Scientist: A lone tryptophan marks the site, a surface made mostly of strands on an ester cyclase from Pectobacterium.

The target sequence is: MNDNASLAAAFYQAFNANDHAAFDRLLAANWVNHPADPGQPNTPAGFKRAVAHTHAAFEGFHIDIEAVVAENDLVVCRIAMRGRHVGDFDRWKASGQQVRFSGMDMHRIEGGRISETWHFENFDGLKTEETA

The starting 90-residue minibinder is: MSKKQKKRKKKKILKLAKKWLRQEMMEQIENLGKKHGFSEEKKAEIMAEFDEETKQFLAAQEKNDDVAEVVEDLYQLLLDFMKDLEEKYK

In silico complex, binder last:
């Protein structure tokens, strides 16, 4: 595993632990998200609040890294998110059910820190017949 | 960043995104195939259709320098394709 893939792994370890101090070491000060998390400024502080909100919305929240490809200054990660959906999350009302949904992230690495993240989610695992 | 570096960077980003979207589609086709008893030939046919749509989309986006927009629209293509598959084989 190269250094950039290890940095991406550490990012998800910090996310799973809701470890805000770890993000101060992992993210560049001028880090930006594509897009910003709903209802938050596009800053590391906004991201940390979105991480805390995710843990509140999903009991036992956890991200599994399913595959990683690192090339030059980019790391692309296929991820799966899981937890029990106990709080409202963006447009998705809490179902009370154990859910799994997938995502793809692309991180740019500069100077040993993540400077940009593009993130894409497939929220089909959160859908119920009423919300579809 | 020079135009040459920007074009090279865009190509690598799109290659990585295409690879991951293709792997996501392969998993979805396997799941759908288990549910509906698809042959290996049927699964390969569906995968080839997805690959052709992806190829045509990326060709149409060659002059679009907004990498985030291209990747986002490519991901939407995958979501739409999966939705259409689920409707077809419900």
């Amino acid at each position: 595993m190269n250094d950039n893939a290890s940095l991406a792994a550490a990012f998800y370890q910090a996310f799973n632990a809701n470890d805000h101090a770890a993000f101060d070491r992992l993210l560049a000060a001028n880090w930006v998200n594509h897009p910003a998390d709903p209802g938050q400024p596009n800053t590391p502080a906004g991201f940390k609040r979105a991480v805390a909100h995710t843990h509140a919305a999903f009991e036992g929240f956890h991200i599994d890294i399913e595959a990683v490809v690192a090339e030059n200054d980019l790391v692309v990660c296929r991820i799966a998110m899981r937890g029990r959906h106990v709080g409202d999350f963006d447009r998705w009302k809490a179902s009370g059910q154990q859910v799994r949904f997938s995502g793809m992230d692309m991180h740019r690495i500069e100077g040993g820190r993540i400077s940009e993240t593009w993130h894409f989610e497939n929220f089909d695992g959160l859908k119920t017949e009423e919300t579809a | 960043m020079s135009k040459k570096q920007k074009k090279r960077k865009k190509k690598k980003i799109l290659k990585l995104a295409k690879k991951w979207l293709r792997q996501e589609m392969m998993e979805q086709i396997e799941n759908l195939g288990k549910k509906h008893g698809f042959s290996e030939e049927k699964k390969a046919e569906i995968m080839a259709e997805f690959d052709e749509e992806t190829k045509q989309f990326l060709a149409a986006q060659e002059k679009n320098d907004d990498v985030a927009e291209v990747v986002e629209d490519l991901y939407q293509l995958l979501l739409d394709f999966m939705k259409d598959l689920e409707e077809k084989y419900k």

Colleague: All the structures and binding changes we discuss are computed predictions, not measurements.

Scientist: Is the L16F variant, in the binder's first helix, a stronger binder?

Colleague: Yes, it is predicted to be far stronger, and it becomes the current lead. Leucine rests on target V69 and V76. Phenylalanine keeps both and also reaches A67, V68, C77, R78 and M104. The broad ring probably fills this largely nonpolar patch better, outweighing a new approach of binder K19 to the similarly charged target R78.

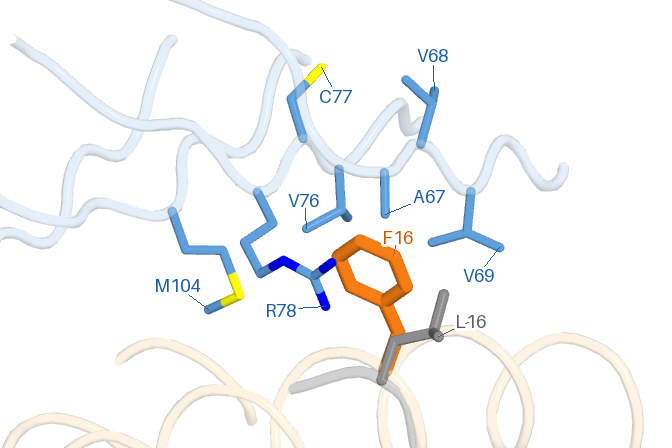
L16F by target V69, V76, R78 and M104, with the old binder laid onto the new pose, the old side chain gray, the new orange and target residues blue. Throughout, dashed lines are the polar contacts of just the one model drawn; the text counts only contacts that most of the models share.

Scientist: How does Y75K, in helix 3, alter the interaction?

Colleague: It diminishes the predicted interaction, so tyrosine stays. Both residues touch target F120, but the hydrogen bond moves from the target's E121 backbone to that of H119. Other contacts rearrange, and binder K12 loses its salt bridge to target E71. An aromatic ring may suit F120 better than a flexible, charged chain.

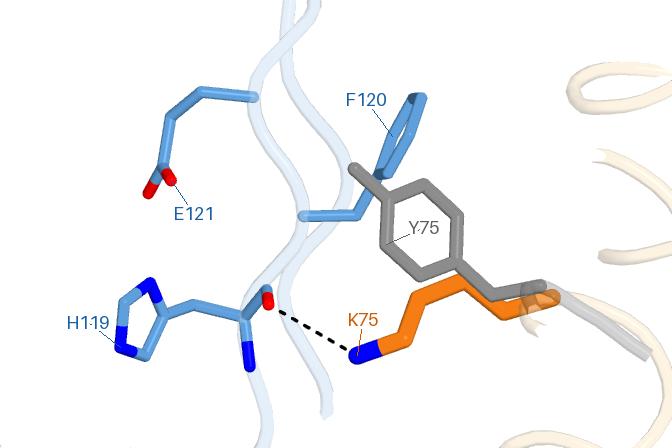
Y75K with target H119, F120 and E121.

Scientist: Does V67Y, in the same helix, make it bind better?

Colleague: No, modelled binding is worse, and valine stays. Either side chain meets target L74, so the extra bulk finds no new partner. Binder M1 loses touch with target N72, but the contacts don't clearly explain the decline.

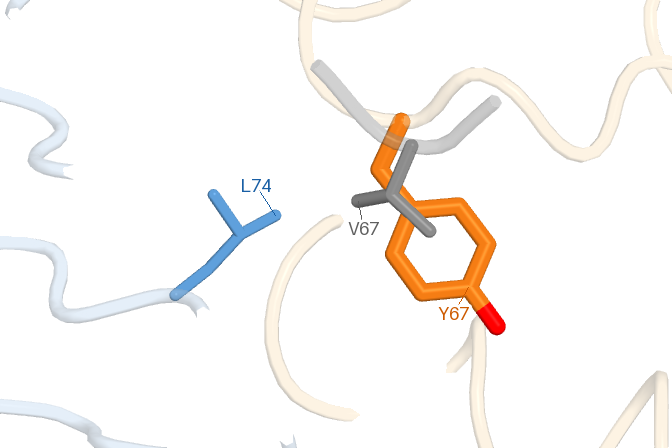
V67Y beside target L74.

Scientist: I only have budget for variants that improve binding. Does R8K qualify?

Colleague: It doesn't; predicted binding is about flat, so we keep arginine. This helix 1 residue only grazes target E71, and lysine makes no lasting contact, so there seems little to lose.

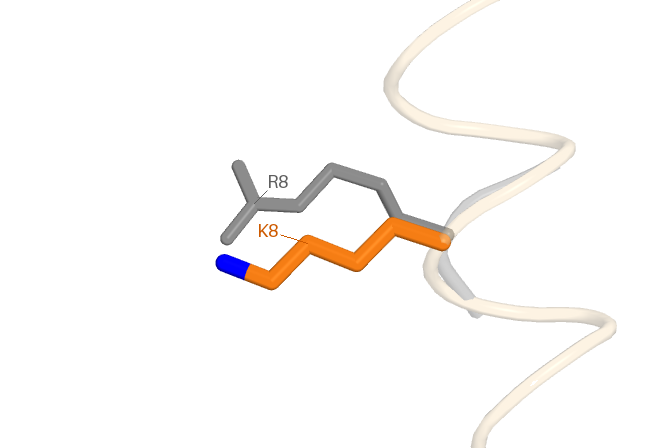
R8K, with no target residue near enough to draw.

Scientist: Is the binder improved by I13K, also in helix 1?

Colleague: It appears not; computed binding is far worse. Isoleucine, which we retain, lies against target E71, L74 and V76, whereas the lysine variant cannot be placed reliably. Burying a charge against leucine and valine is a likely cause.

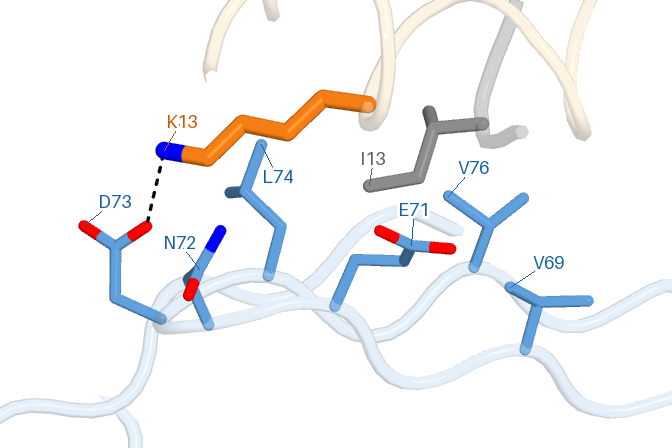
I13K near target E71, L74 and V76.

Scientist: Does A68I, in helix 3, give a stronger binder?

Colleague: Yes, stronger in the prediction, so the current lead now carries L16F and A68I. Alanine touches target M106 and the tryptophan, W118, while isoleucine spans L74 and W118. A larger hydrophobic group plausibly fits these neighbors more snugly. Binder V67 and E72 give up their contacts with those two residues, and binder Q23 gains a hydrogen bond to target R78.

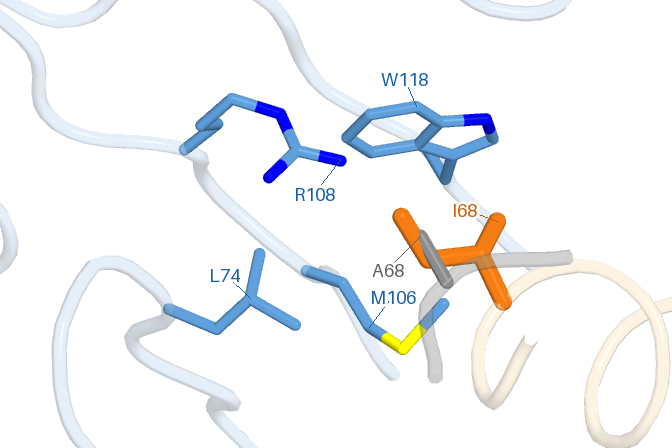
A68I among target L74, M106, R108 and W118.

Scientist: What does Q23E, in helix 1, do to the interaction?

Colleague: It leaves the modelled interaction essentially unaltered and isn't kept. The hydrogen bond to target R78 becomes a salt bridge. The cost of drawing a charge away from water may cancel the added attraction.

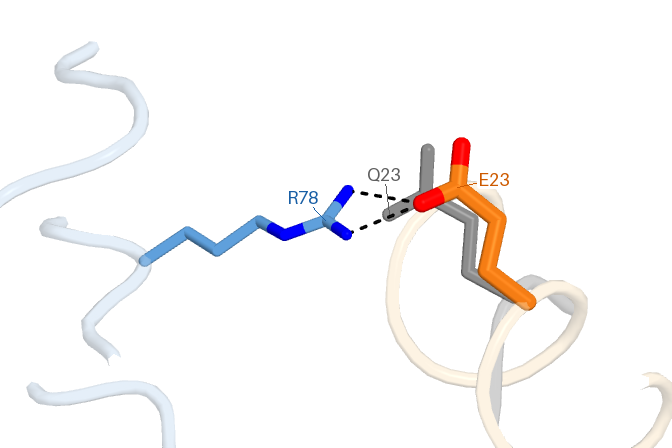
Q23E beside target R78.

Scientist: Does E86K, in helix 3, help it bind?

Colleague: No, expected binding stays about the same, so glutamate remains. It pairs with target K127 but sits near the negative D124. Lysine pairs with D124 instead, while binder Q23 loses its bond to target R78. This looks like an even trade.

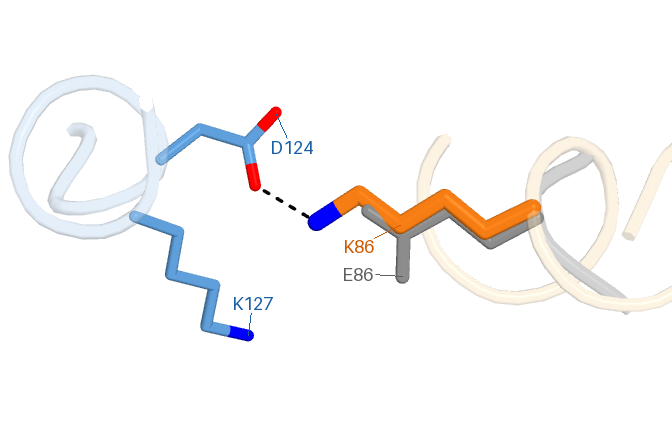
E86K with target D124 and K127.

Scientist: Does F16A earn a place in my budget?

Colleague: It doesn't; predicted binding goes down, and phenylalanine stays. Of the target patch under the ring, alanine reaches only V69. The binder shifts, making some new contacts but losing the salt bridges from its K9 and K12 to target D73 and E71. As with leucine, a smaller side chain seems to leave the patch underfilled.

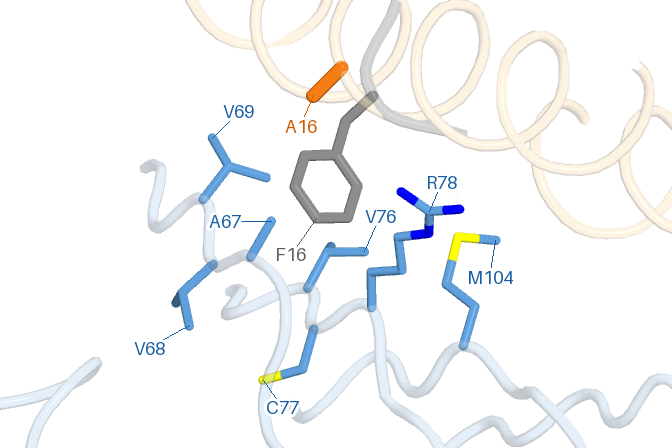
F16A by target V69, V76, R78 and M104.

Scientist: Is the design improved by A17Q, next door?

Colleague: It appears not; modelled binding worsens, so we keep alanine. Both residues touch target M104, but with glutamine, binder F16 loses M104 and binder W20 loses its hydrogen bond to target S102. Despite new contacts elsewhere, the longer chain may crowd its aromatic neighbors.

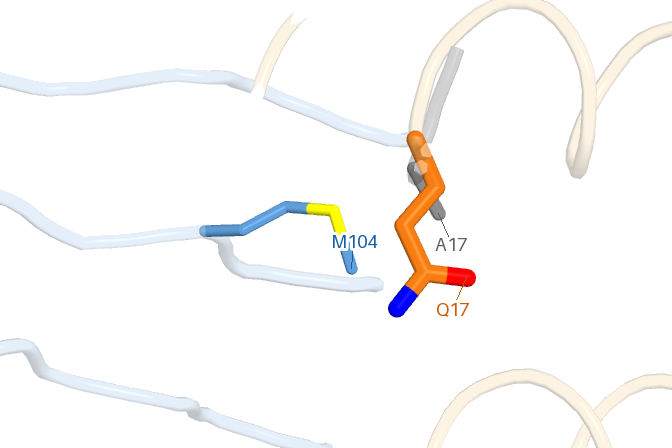
A17Q beside target M104.

Scientist: Is the M82K variant, in helix 3, a stronger binder?

Colleague: No, it is predicted to bind about as well, and the current lead stands. Methionine leans on target N122 and D124, while lysine forms a hydrogen bond to the former and a salt bridge to the latter. Competition from water may limit their value.

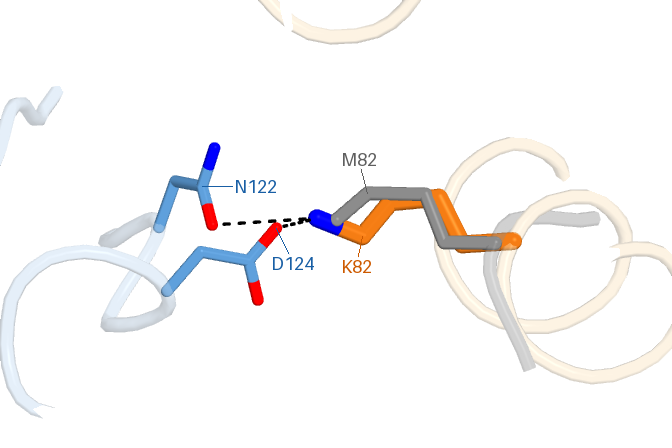
M82K with target N122 and D124.

Scientist: How does K12R, in helix 1, affect the interaction?

Colleague: The computed interaction hardly changes, so lysine stays. Both side chains lie against target E71 and form a salt bridge with it, suggesting either positive group serves.

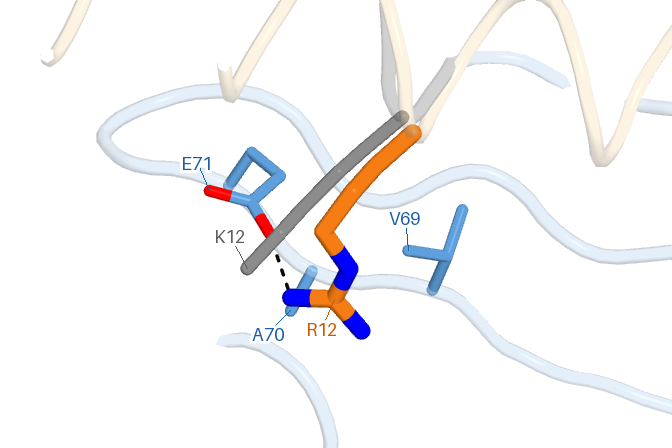
K12R near target V69, A70 and E71.

Scientist: Does F16D make it bind the target better?

Colleague: No, it is predicted to bind far worse and is set aside. No dependable bound arrangement emerges. Aspartate presumably gives up the ring's broad coverage and brings a charge to target V69, V76 and M104, a cost the nearby R78 seems unable to repay.

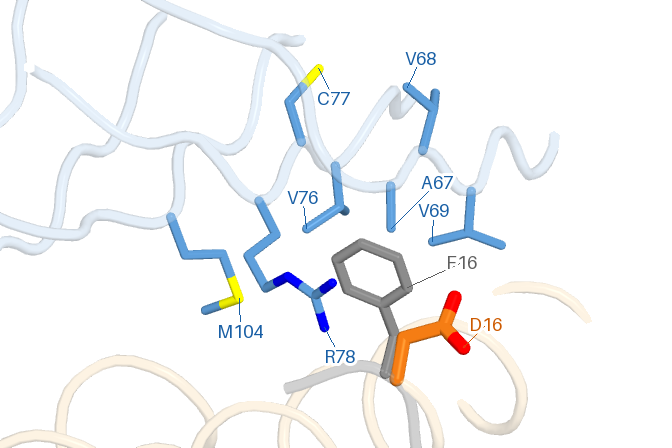
F16D laid onto the earlier design's pose, by target V69, V76, R78 and M104.

Scientist: Does Q28N, in helix 1, qualify as an improvement?

Colleague: It doesn't; expected binding is roughly flat, and glutamine stays. Glutamine just brushes target D124, while asparagine rests on it and hydrogen bonds to N122. Binder N31 gains a bond to target D124, but binder Q23 loses its bond to target R78. The added contacts apparently bring little net benefit.

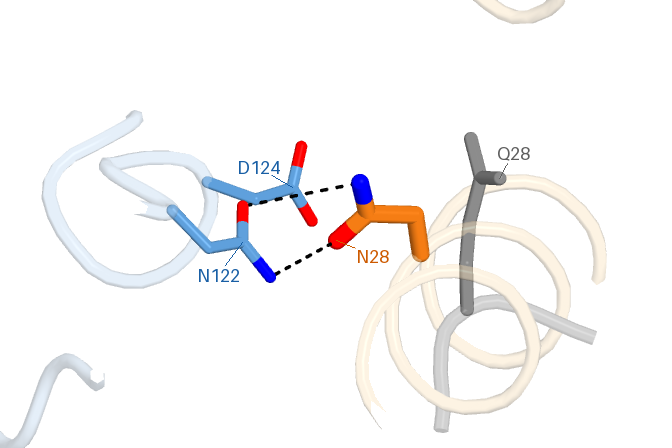
Q28N with target N122 and D124.

Scientist: Is the binder improved by K9Q, in the same helix?

Colleague: It appears so; predicted binding rises, and this round adds K9Q to the current lead. Lysine forms a salt bridge with target D73 but sits near the positive R108. Glutamine still touches target E71 and L74, and hydrogen bonds to D73 and the E71 backbone. A neutral amide probably satisfies this edge without the repulsion. Binder K19 also no longer sits close to target R78.

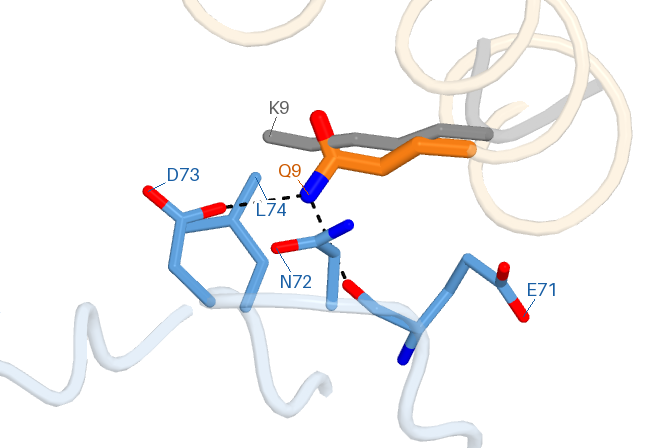
K9Q by target E71, N72, D73 and L74.

Scientist: Is the Q28F variant a stronger binder?

Colleague: No, its modelled binding is about the same, so it isn't kept. In the current lead, glutamine has no stable partner on the target. Phenylalanine reaches target D124, but a charged carboxylate probably offers a nonpolar ring little.

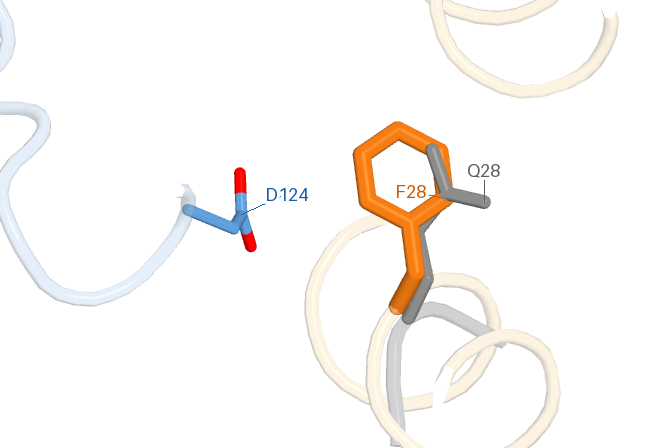
Q28F beside target D124.

Scientist: Which design is best overall?

Colleague: The one carrying L16F, A68I and K9Q. It is predicted to bind far better than the start, with a confidently modelled interface.

Its sequence is: MSKKQKKRQKKKILKFAKKWLRQEMMEQIENLGKKHGFSEEKKAEIMAEFDEETKQFLAAQEKNDDVIEVVEDLYQLLLDFMKDLEEKYK

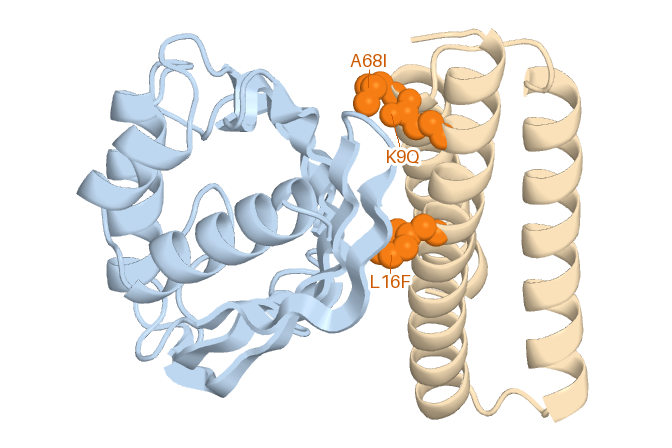
The whole final complex, with the target pale blue, the binder pale orange and the side chains changed by K9Q, L16F and A68I as orange spheres.

Scientist: So what does this target want from a binder?

Colleague: The predictions favor a hydrophobic face formed by helices 1 and 3. Binder position 16 does best with a large ring over target V69, V76 and M104, supported by nonpolar I13 on target L74 and V76, and I68 on target L74, M106 and W118. Binder W20 and Y75 each meet target F120 and add hydrogen bonding, though W20 itself is never varied.

At the edge, the predictions favor a neutral hydrogen bonding side chain at binder position 9, and are largely indifferent to the changes tried at 8, 12, 23, 28, 82 and 86, even those making new salt bridges. They argue against putting a charge at 13 or 16, shrinking F16, trading Y75 for lysine, or adding bulk at A17 or V67.